An antibody against the tip of a halobacterial transposase

Let's start with a tryptophan. It sits on a helix of our target, a transposase of the IS5 family from Halobacteria, and it offers a broad, flat, greasy surface in a neighborhood otherwise crowded with charge. Transposases are the enzymes that move pieces of DNA around genomes. No experiment stands behind what follows: the structures and the effects on binding alike are computational predictions.

Target sequence: MASLRRLAWMCRNLAKQHVDDPDVPAAPDGADGYAQWTQIALILFRVELEKSLRETEDYLNEMPGVLAVFDLDEAPHYSSFCRWENEYRMRELRRLLRA

Starting antibody, heavy and light variable domains: VH: QVKLVQSGAEVKKPGASVKVSCKASGYNFLSSLLAWVRQAPGQGLEWIGEINVRRGKTNYAQKFQGRATMTADTSTSTVYMELSSLRSEDTAVYYCARVRKGSLSLDVWGQGTTVTVSS VL: DIQMTQSPSSLSASVGDRVTITCQASQDIIKQLNWYQQKPGKAPKLLIYYADTLQSGVPSRFSGSGSGTDYTFTISSLQPEDIATYYCQQVFDDYDTFGGGTKVEIK

In silico complex, binder last:
Amino acid sequence: MASLRRLAWMCRNLAKQHVDDPDVPAAPDGADGYAQWTQIALILFRVELEKSLRETEDYLNEMPGVLAVFDLDEAPHYSSFCRWENEYRMRELRRLLRA
Amino acid sequence: QVKLVQSGAEVKKPGASVKVSCKASGYNFLSSLLAWVRQAPGQGLEWIGEINVRRGKTNYAQKFQGRATMTADTSTSTVYMELSSLRSEDTAVYYCARVRKGSLSLDVWGQGTTVTVSS
Amino acid sequence: DIQMTQSPSSLSASVGDRVTITCQASQDIIKQLNWYQQKPGKAPKLLIYYADTLQSGVPSRFSGSGSGTDYTFTISSLQPEDIATYYCQQVFDDYDTFGGGTKVEIK
């Protein structure tokens, strides 16, 4: 993977195609409330990077343009990733990366 | 009213440094990136880099790595761009612009700061 | 870096003419491209983002299209106030790049 921004665009597009409400703001209340497309996009980003939850948080915070693709000011805390990945059917999400 | 106001014109000698300021008002300063773009006389636009003002994290075009330094002062809603080891080809108008999340488009621009590098 | 080749470098047209400007990217940028207008002595102004979406307040005579590597900016009916230089910008890669610009003049 040569570019993190390129990967972020792909993950955002795949996530928005996957959800019913792709136009919901990424962080509607600006706290822990993240749109479903944003959660999925970030999960796909981590999966393709093959990084730990903490490493993914660090990558997002170090690359200003990457966060902006996800319509975010800050990376979610890694515990949010942990919670989301337990809530979603990861086998189905991994298939989006191969379609 | 969203506004970016830049510092005044600078005249510098080769080898010196210049620091240009960009003061933001009318929006949540911490919610957007700012970018710097320059334009030499009669030439096109050249992207220098961007800064996430919330975290102070920067991303510079390879041409400017090691010479450009961007910083933010959240108490004054001001971003600074310093360019060191100036050469005559650094003569340009320097613009700051707000980077819009999502599209990464430059939706609000400062008025520009003319930097002239001459012997 | 992704190179953006913008054509033509300049053009002259009459009021009411359809004007077309192109940008070609050195690789697929999946519509992550913006268009700007710059009048002499002024800062650039955003016109179009995502290749084809008009910025709020921009007249409908401006439009954009394209995909992959080939992108087009169109002024459907040129007006005197459209005298400016137009630039594309790719935002797909980690480092942004602009096209070389197209200066538009009225005959």
């Amino acid at each position: 993977m040569a570019s993190l921004r390129r990967l972020a665009w792909m993950c955002r597009n795949l996530a928005k195609q996957h959800v019913d409400d792709p136009d919901v703001p990424a962080a509607p209340d600006g706290a822990d409330g993240y749109a479903q497309w944003t959660q999925i996009a970030l999960i796909l980003f981590r999966v393709e990077l093959e990084k730990s939850l903490r490493e993914t948080e660090d990558y997002l915070n170090e690359m200003p343009g990457v966060l902006a693709v996800f319509d975010l000011d800050e990376a979610p805390h890694y515990s949010s990733f942990c919670r989301w990945e337990n809530e979603y059917r990861m086998r189905e999400l991994r298939r989006l990366l191969r379609a | 009213q969203v506004k970016l106001v830049q510092s005044g014109a600078e005249v510098k000698k080769p080898g010196a440094s210049v620091k240009v300021s960009c003061k933001a008002s009318g929006y949540n300063f911490l919610s957007s990136l700012l970018a710097w773009v320059r334009q030499a006389p009669g030439q096109g636009l050249e992207w220098i880099g961007e800064i996430n003002v919330r975290r102070g994290k920067t991303n510079y075009a390879q041409k400017f790595q090691g010479r450009a330094t961007m910083t933010a002062d959240t108490s004054t809603s001001t971003v600074y761009m310093e360019l060191s080891s100036l050469r005559s080809e650094d003569t340009a108008v320097y613009y700051c612009a707000r980077v819009r999340k999502g599209s990464l488009s430059l939706d609000v621009w400062g008025q520009g700061t003319t930097v002239t590098v001459s012997s | 870096d992704i190179q953006m080749t913008q054509s033509p470098s300049s053009l002259s047209a009459s009021v009411g003419d359809r004007v077309t400007i192109t940008c070609q990217a050195s690789q697929d940028i999946i519509k992550q491209l913006n268009w700007y207008q710059q009048k002499p002595g002024k800062a650039p102004k955003l016109l179009i983002y995502y290749a084809d979406t008009l910025q709020s307040g921009v007249p409908s005579r401006f439009s954009g299209s394209g995909s992959g590597t080939d992108y087009t900016f169109t002024i459907s009916s040129l007006q005197p106030e459209d005298i400016a230089t137009y630039y594309c910008q790719q935002v797909f890669d980690d480092y942004d790049t602009f096209g070389g610009g197209t200066k538009v003049e009225i005959k």

That tryptophan is W9. Beside it lie the basic target residues R5, R6 and R12. Across the site, P64, A68 and V69 form a small nonpolar patch, bordered by the acidic E62, D71, D73 and E74. In the starting model, the light chain brings acids, D93, D94 and D96, to R5, R6 and S3, while its F92 and Y50 lie against W9. The heavy chain sets R54 and K101 near the target's acids and L104 against W9, A68 and V69. For each candidate, pause at the swap and make your guess.

The first candidate, heavy-chain N52M/light-chain Q32L, ranks higher than the start and becomes the best design so far. In CDR-H2, N52 touches P64; M52 reaches both P64 and N61. In CDR-L1, L32 stays against W9, as Q32 did. Less polar side chains probably suit P64 and W9 better, though the pair can't tell us which swap matters.

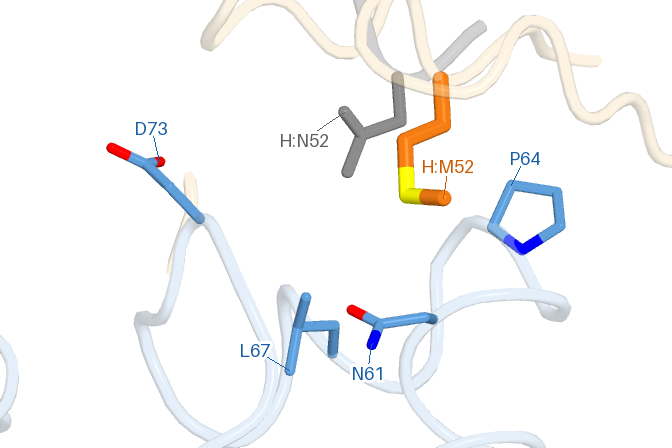
Heavy-chain N52M, old side chain gray and new one orange, with target residues N61, P64, L67 and D73 in blue. Throughout, dashed lines are the polar contacts of just the one model drawn; the discussion ignores those that don't recur across predictions.

Next comes heavy-chain L104M/light-chain D93T, which ranks lower, so the best design so far stays put. In CDR-H3, M104 keeps W9, A68 and V69, and trades R5 for G65. In CDR-L3, T93 keeps its backbone H-bond to R5 but loses the salt bridge D93 makes with R6. Losing that negative charge beside a basic residue may be the cost, but the two swaps aren't separated.

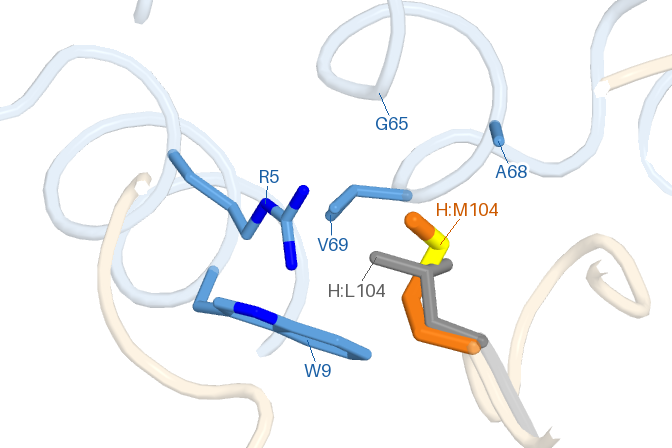
Heavy-chain L104M beside target residues R5, W9, G65, A68 and V69.

Now heavy-chain L104V, alone. It ranks about the same, and we don't carry it forward. V104 still rests on W9, A68 and V69, and only the contact with R5 goes. The likely reading is that a smaller nonpolar side chain still serves this greasy patch.

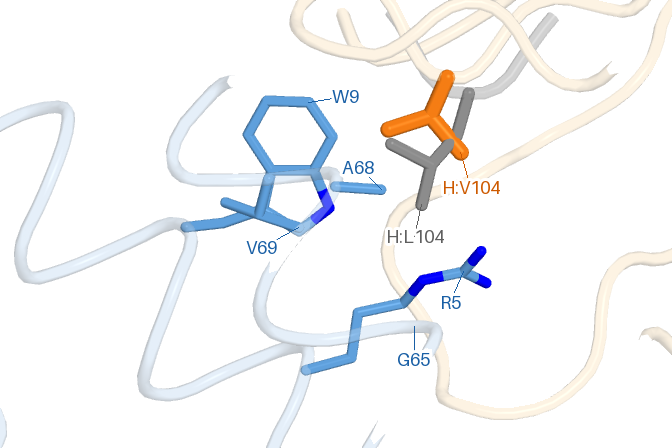
Heavy-chain L104V beside target residues R5, W9, G65, A68 and V69.

Back in CDR-H2, the candidate is heavy-chain K57A. It is predicted to stabilize the complex, and it becomes the best design so far. This one may surprise you: K57 has a salt bridge with the target's E62, and A57 gives it up, keeping only a nonpolar contact there. Meanwhile the side chain of E50 gains an H-bond to the backbone of G65, and M52 reaches L67. Perhaps the smaller residue lets its neighbors settle better, but the contacts don't prove it.

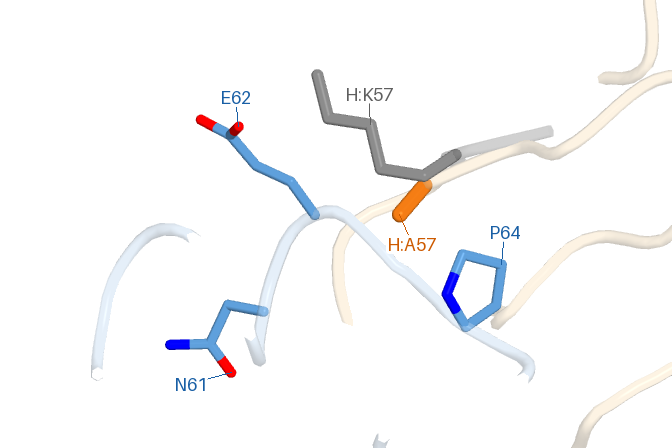
Heavy-chain K57A beside target residues N61, E62 and P64.

The following candidate is heavy-chain R55Y/L104F, and it ranks far lower; the best design so far is kept. Before the swaps, R55 touches N61, and L104 covers R5, W9, A68 and V69. Afterward the model can't place the binder reliably, so there are no new contacts to interpret. Phenylalanine's extra bulk at 104 is one possible problem, and the lost positive charge at 55 is another.

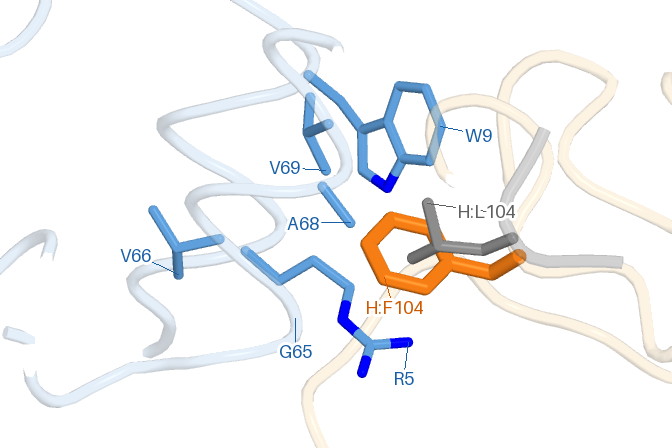
Heavy-chain L104F laid onto the earlier design's pose, beside target residues R5, W9, G65, V66, A68 and V69.

Heavy-chain A57G/K101G is next. It is predicted to destabilize the complex strongly, and we set it aside. G57 leaves E62 and only grazes P64. K101, in CDR-H3, lies along A68, D71, L72 and D73, whereas G101 has just slight contact with A68 and D71. G102 also loses its backbone H-bond to R12. Glycine has no side chain to cover the target, which plausibly hurts at either position.

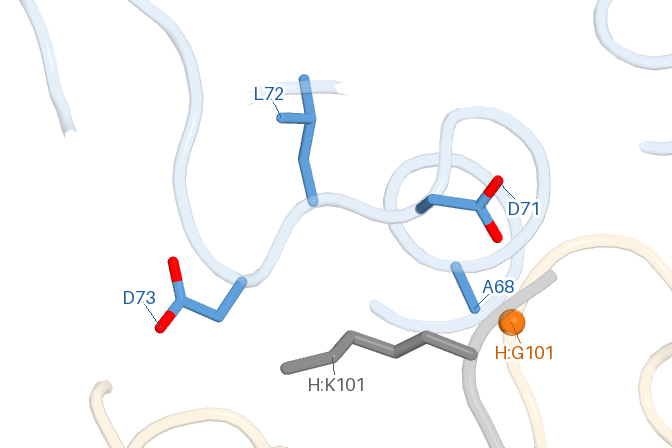
Heavy-chain K101G beside target residues A68, D71, L72 and D73.

Consider heavy-chain R54E/light-chain D93E. This candidate ranks far lower, and the best design so far holds. R54 makes a salt bridge with D73 and lies against E74; E54 puts a negative charge close to E74. On the light chain, E93 keeps the salt bridge with R6 but loses the H-bond to S3. Repulsion between like charges at 54 is a reasonable suspect, though the pairing leaves D93E's share unknown.

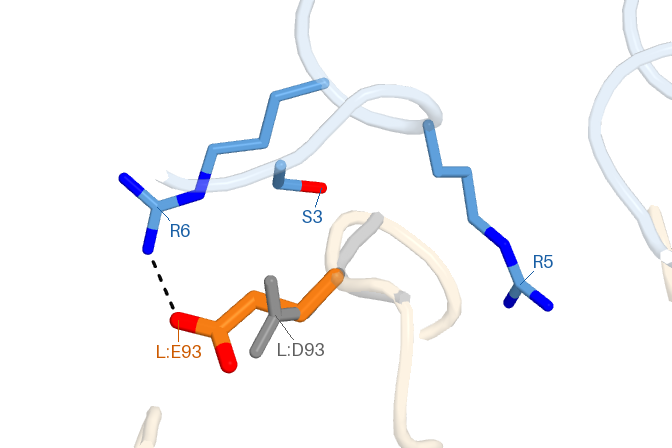
Light-chain D93E beside target residues S3, R5 and R6.

With heavy-chain L33N/K101G, the candidate ranks lower, and it isn't carried forward. L33, in CDR-H1, rests on P64; N33 makes only passing contact with P64, G65 and A68. G101 again leaves most of the surface that K101 covers. The H-bonds from S31 to D73 and from E50 to the backbone of G65 disappear too. Less side-chain cover probably contributes, from one swap or both.

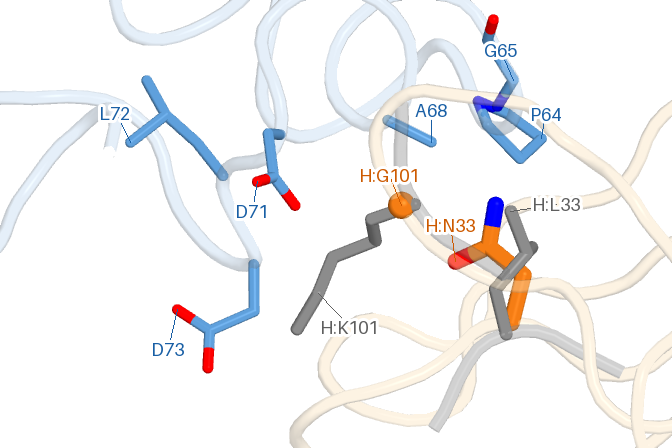
Heavy-chain K101G and L33N beside target residues P64, G65, A68, D71, L72 and D73.

Position 101 returns in heavy-chain K101N/light-chain V91D, a candidate that ranks far lower and leaves the best design so far unchanged. K101 had its run of contacts from A68 to D73, and V91, in CDR-L3, had backbone H-bonds to R5 and W9. No trustworthy placement comes out of the model this time, so the new contacts are unknown. Asparagine lacks lysine's positive charge, which may matter beside D71 and D73, but V91D could equally be responsible.

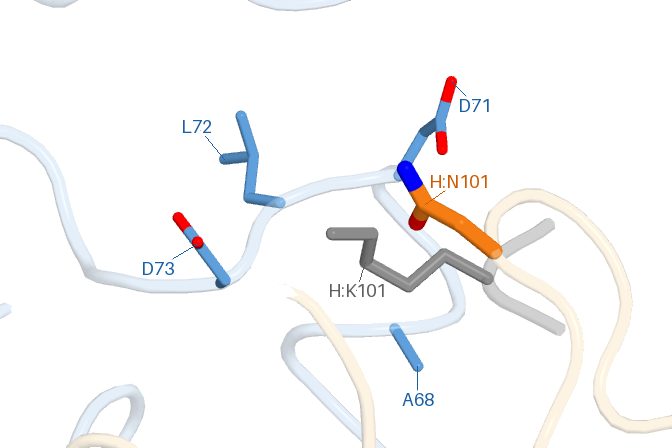
Heavy-chain K101N laid onto the earlier design's pose, beside target residues A68, D71, L72 and D73.

Then we have heavy-chain A57K/light-chain V91A. Predicted binding is much weaker, so nothing changes in the best design so far. K57 recovers its salt bridge with E62, yet the H-bond from E50 to the backbone of G65 vanishes, as does R54's salt bridge with D73. A91 keeps the backbone H-bond to W9 but not the one to R5. Since K57A helped on its own, the returning lysine probably costs something; how much V91A adds is unclear.

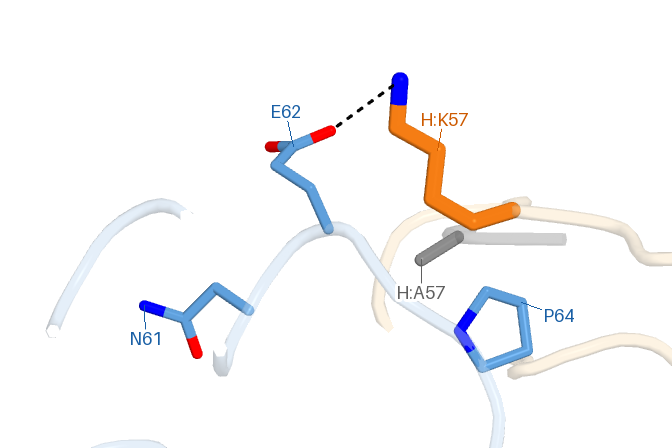
Heavy-chain A57K beside target residues N61, E62 and P64.

Heavy-chain R55E/light-chain I30V gives a candidate that ranks far lower, and it goes no further. R55 touches N61, while I30, in CDR-L1, makes only light contact with W9 and N13. The predicted placement is too uncertain to show what replaces them. A negative charge at 55, on the side of the site that holds E74, is a likely liability, though the swaps came together.

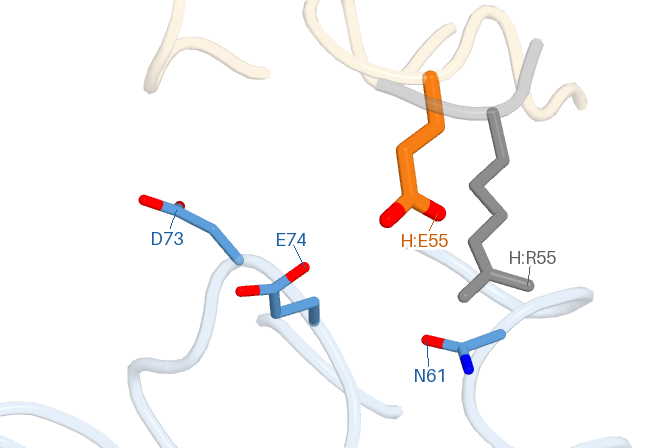
Heavy-chain R55E beside target residues N61, D73 and E74.

Light-chain V91E comes by itself, and it is predicted to destabilize the complex strongly; the best design so far remains. The backbone H-bond to W9 survives and the one to R5 is lost, while the new side chain lies against W9. With only one swap, the drop belongs to V91E. A charged group is probably a poor partner for that aromatic surface.

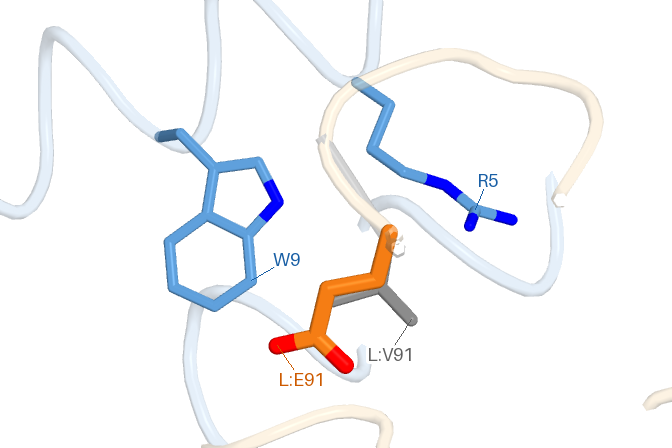
Light-chain V91E beside target residues R5 and W9.

In CDR-H3 again, the candidate is heavy-chain L104I/L106M. It ranks higher and becomes the best design so far. I104 keeps W9, A68 and V69 and gives up R5, much as V104 did. Neither L106 nor M106 has a steady contact with the target. Elsewhere, M52 gains A68, and R54 gains a salt bridge with E74. Isoleucine is still nonpolar, which fits the patch, but the contacts don't say which swap brings the gain.

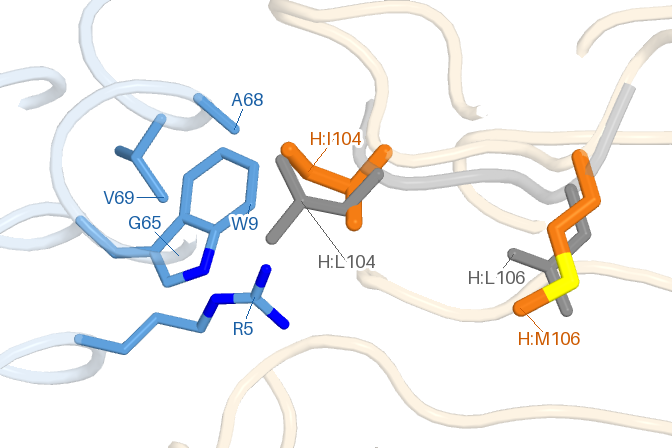
Heavy-chain L104I and L106M beside target residues R5, W9, G65, A68 and V69.

Take heavy-chain L30I/R100V now: the ranking hardly moves, and the candidate isn't adopted. Residue 30, in CDR-H1, only brushes D73 either way, and residue 100, in CDR-H3, has no steady target contact before or after. Such small involvement probably explains the small effect, even though R54 loses its salt bridge with E74.

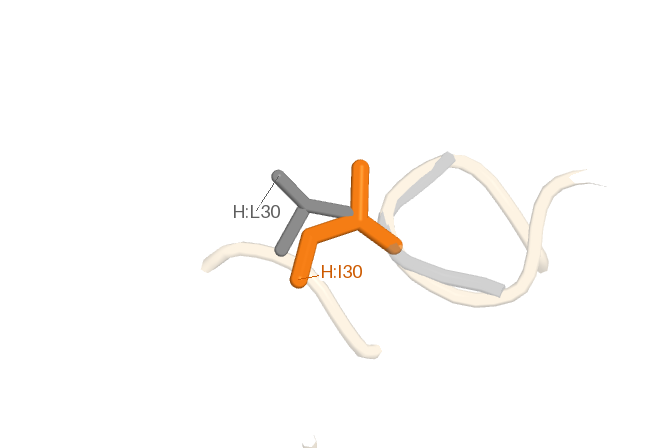
Heavy-chain L30I, with no target residue close enough to be drawn.

Heavy-chain G102L/light-chain F92Y is another pair, and it ranks far lower, leaving the best design so far in place. G102 exchanges backbone H-bonds with A68 and makes one to R12; F92 lies against R6 and W9. The model offers no dependable arrangement for the new pair. Leucine adds bulk where glycine has none, a plausible source of trouble, but F92Y isn't ruled out.

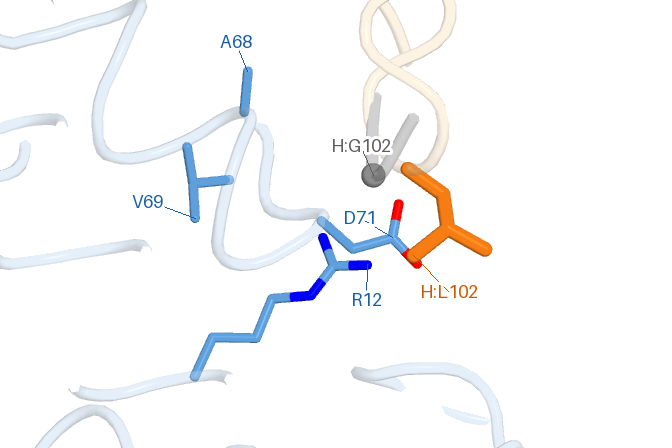
Heavy-chain G102L laid onto the earlier design's pose, beside target residues R12, A68, V69 and D71.

Heavy-chain L30I also appears alone, and this candidate holds level with the best design so far, which is kept. I30 brushes D73 just as L30 does, and R54 again loses its salt bridge with E74. Leucine and isoleucine are similar in size and both nonpolar, so a neutral result is unsurprising.

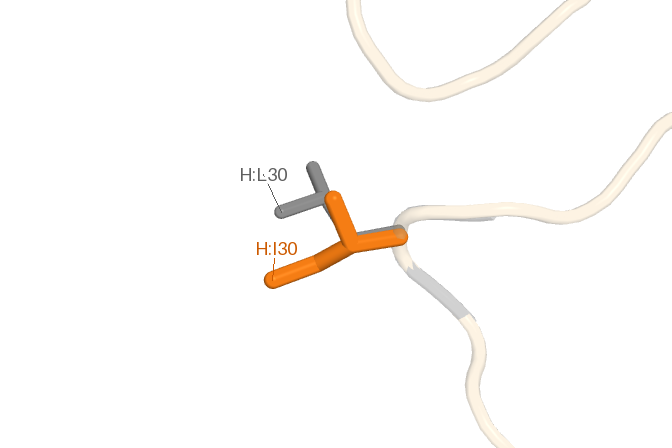
Heavy-chain L30I, with no target residue close enough to be drawn.

So the overall best carries heavy-chain N52M, K57A, L104I and L106M with light-chain Q32L, and it ranks far higher than the start.

Final antibody, heavy and light variable domains: VH: QVKLVQSGAEVKKPGASVKVSCKASGYNFLSSLLAWVRQAPGQGLEWIGEIMVRRGATNYAQKFQGRATMTADTSTSTVYMELSSLRSEDTAVYYCARVRKGSISMDVWGQGTTVTVSS VL: DIQMTQSPSSLSASVGDRVTITCQASQDIIKLLNWYQQKPGKAPKLLIYYADTLQSGVPSRFSGSGSGTDYTFTISSLQPEDIATYYCQQVFDDYDTFGGGTKVEIK

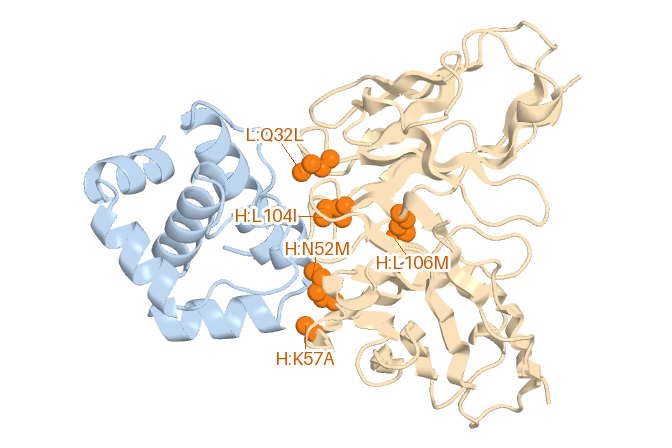
The whole final complex, target pale blue and binder pale orange, with the side chains that differ from the start as orange spheres.

What does this target want from a binder? The predictions favor matching each side of the site in kind. Against W9, A68 and V69, heavy-chain 104 wants a mid-sized nonpolar side chain: valine alone matches leucine, and isoleucine sits in the best design. Methionine and phenylalanine appear only in pairs that fall. Methionine at heavy-chain 52 and leucine at light-chain 32 go with a gain, but share it.

At heavy-chain 57, alanine beats lysine despite the lost salt bridge, a reminder that one more charge pair is not always a gain. Glycine there falls, though alongside K101G.

Near D71, D73 and E74, keep the basic R54, R55 and K101. Every candidate that replaces one of them ranks lower, though always with a second swap. Near R5 and R6, keep the light-chain acids; both changes to D93 sit in losing pairs, so that advice is tentative. Keep light-chain V91 too: glutamate alone is strongly unfavorable, and the aspartate and alanine pairs also fall. G102 is best left alone, again with the doubt of a paired test. Heavy-chain 30 makes little difference between leucine and isoleucine, so effort is better spent where the binder meets W9, the arginines and the acids.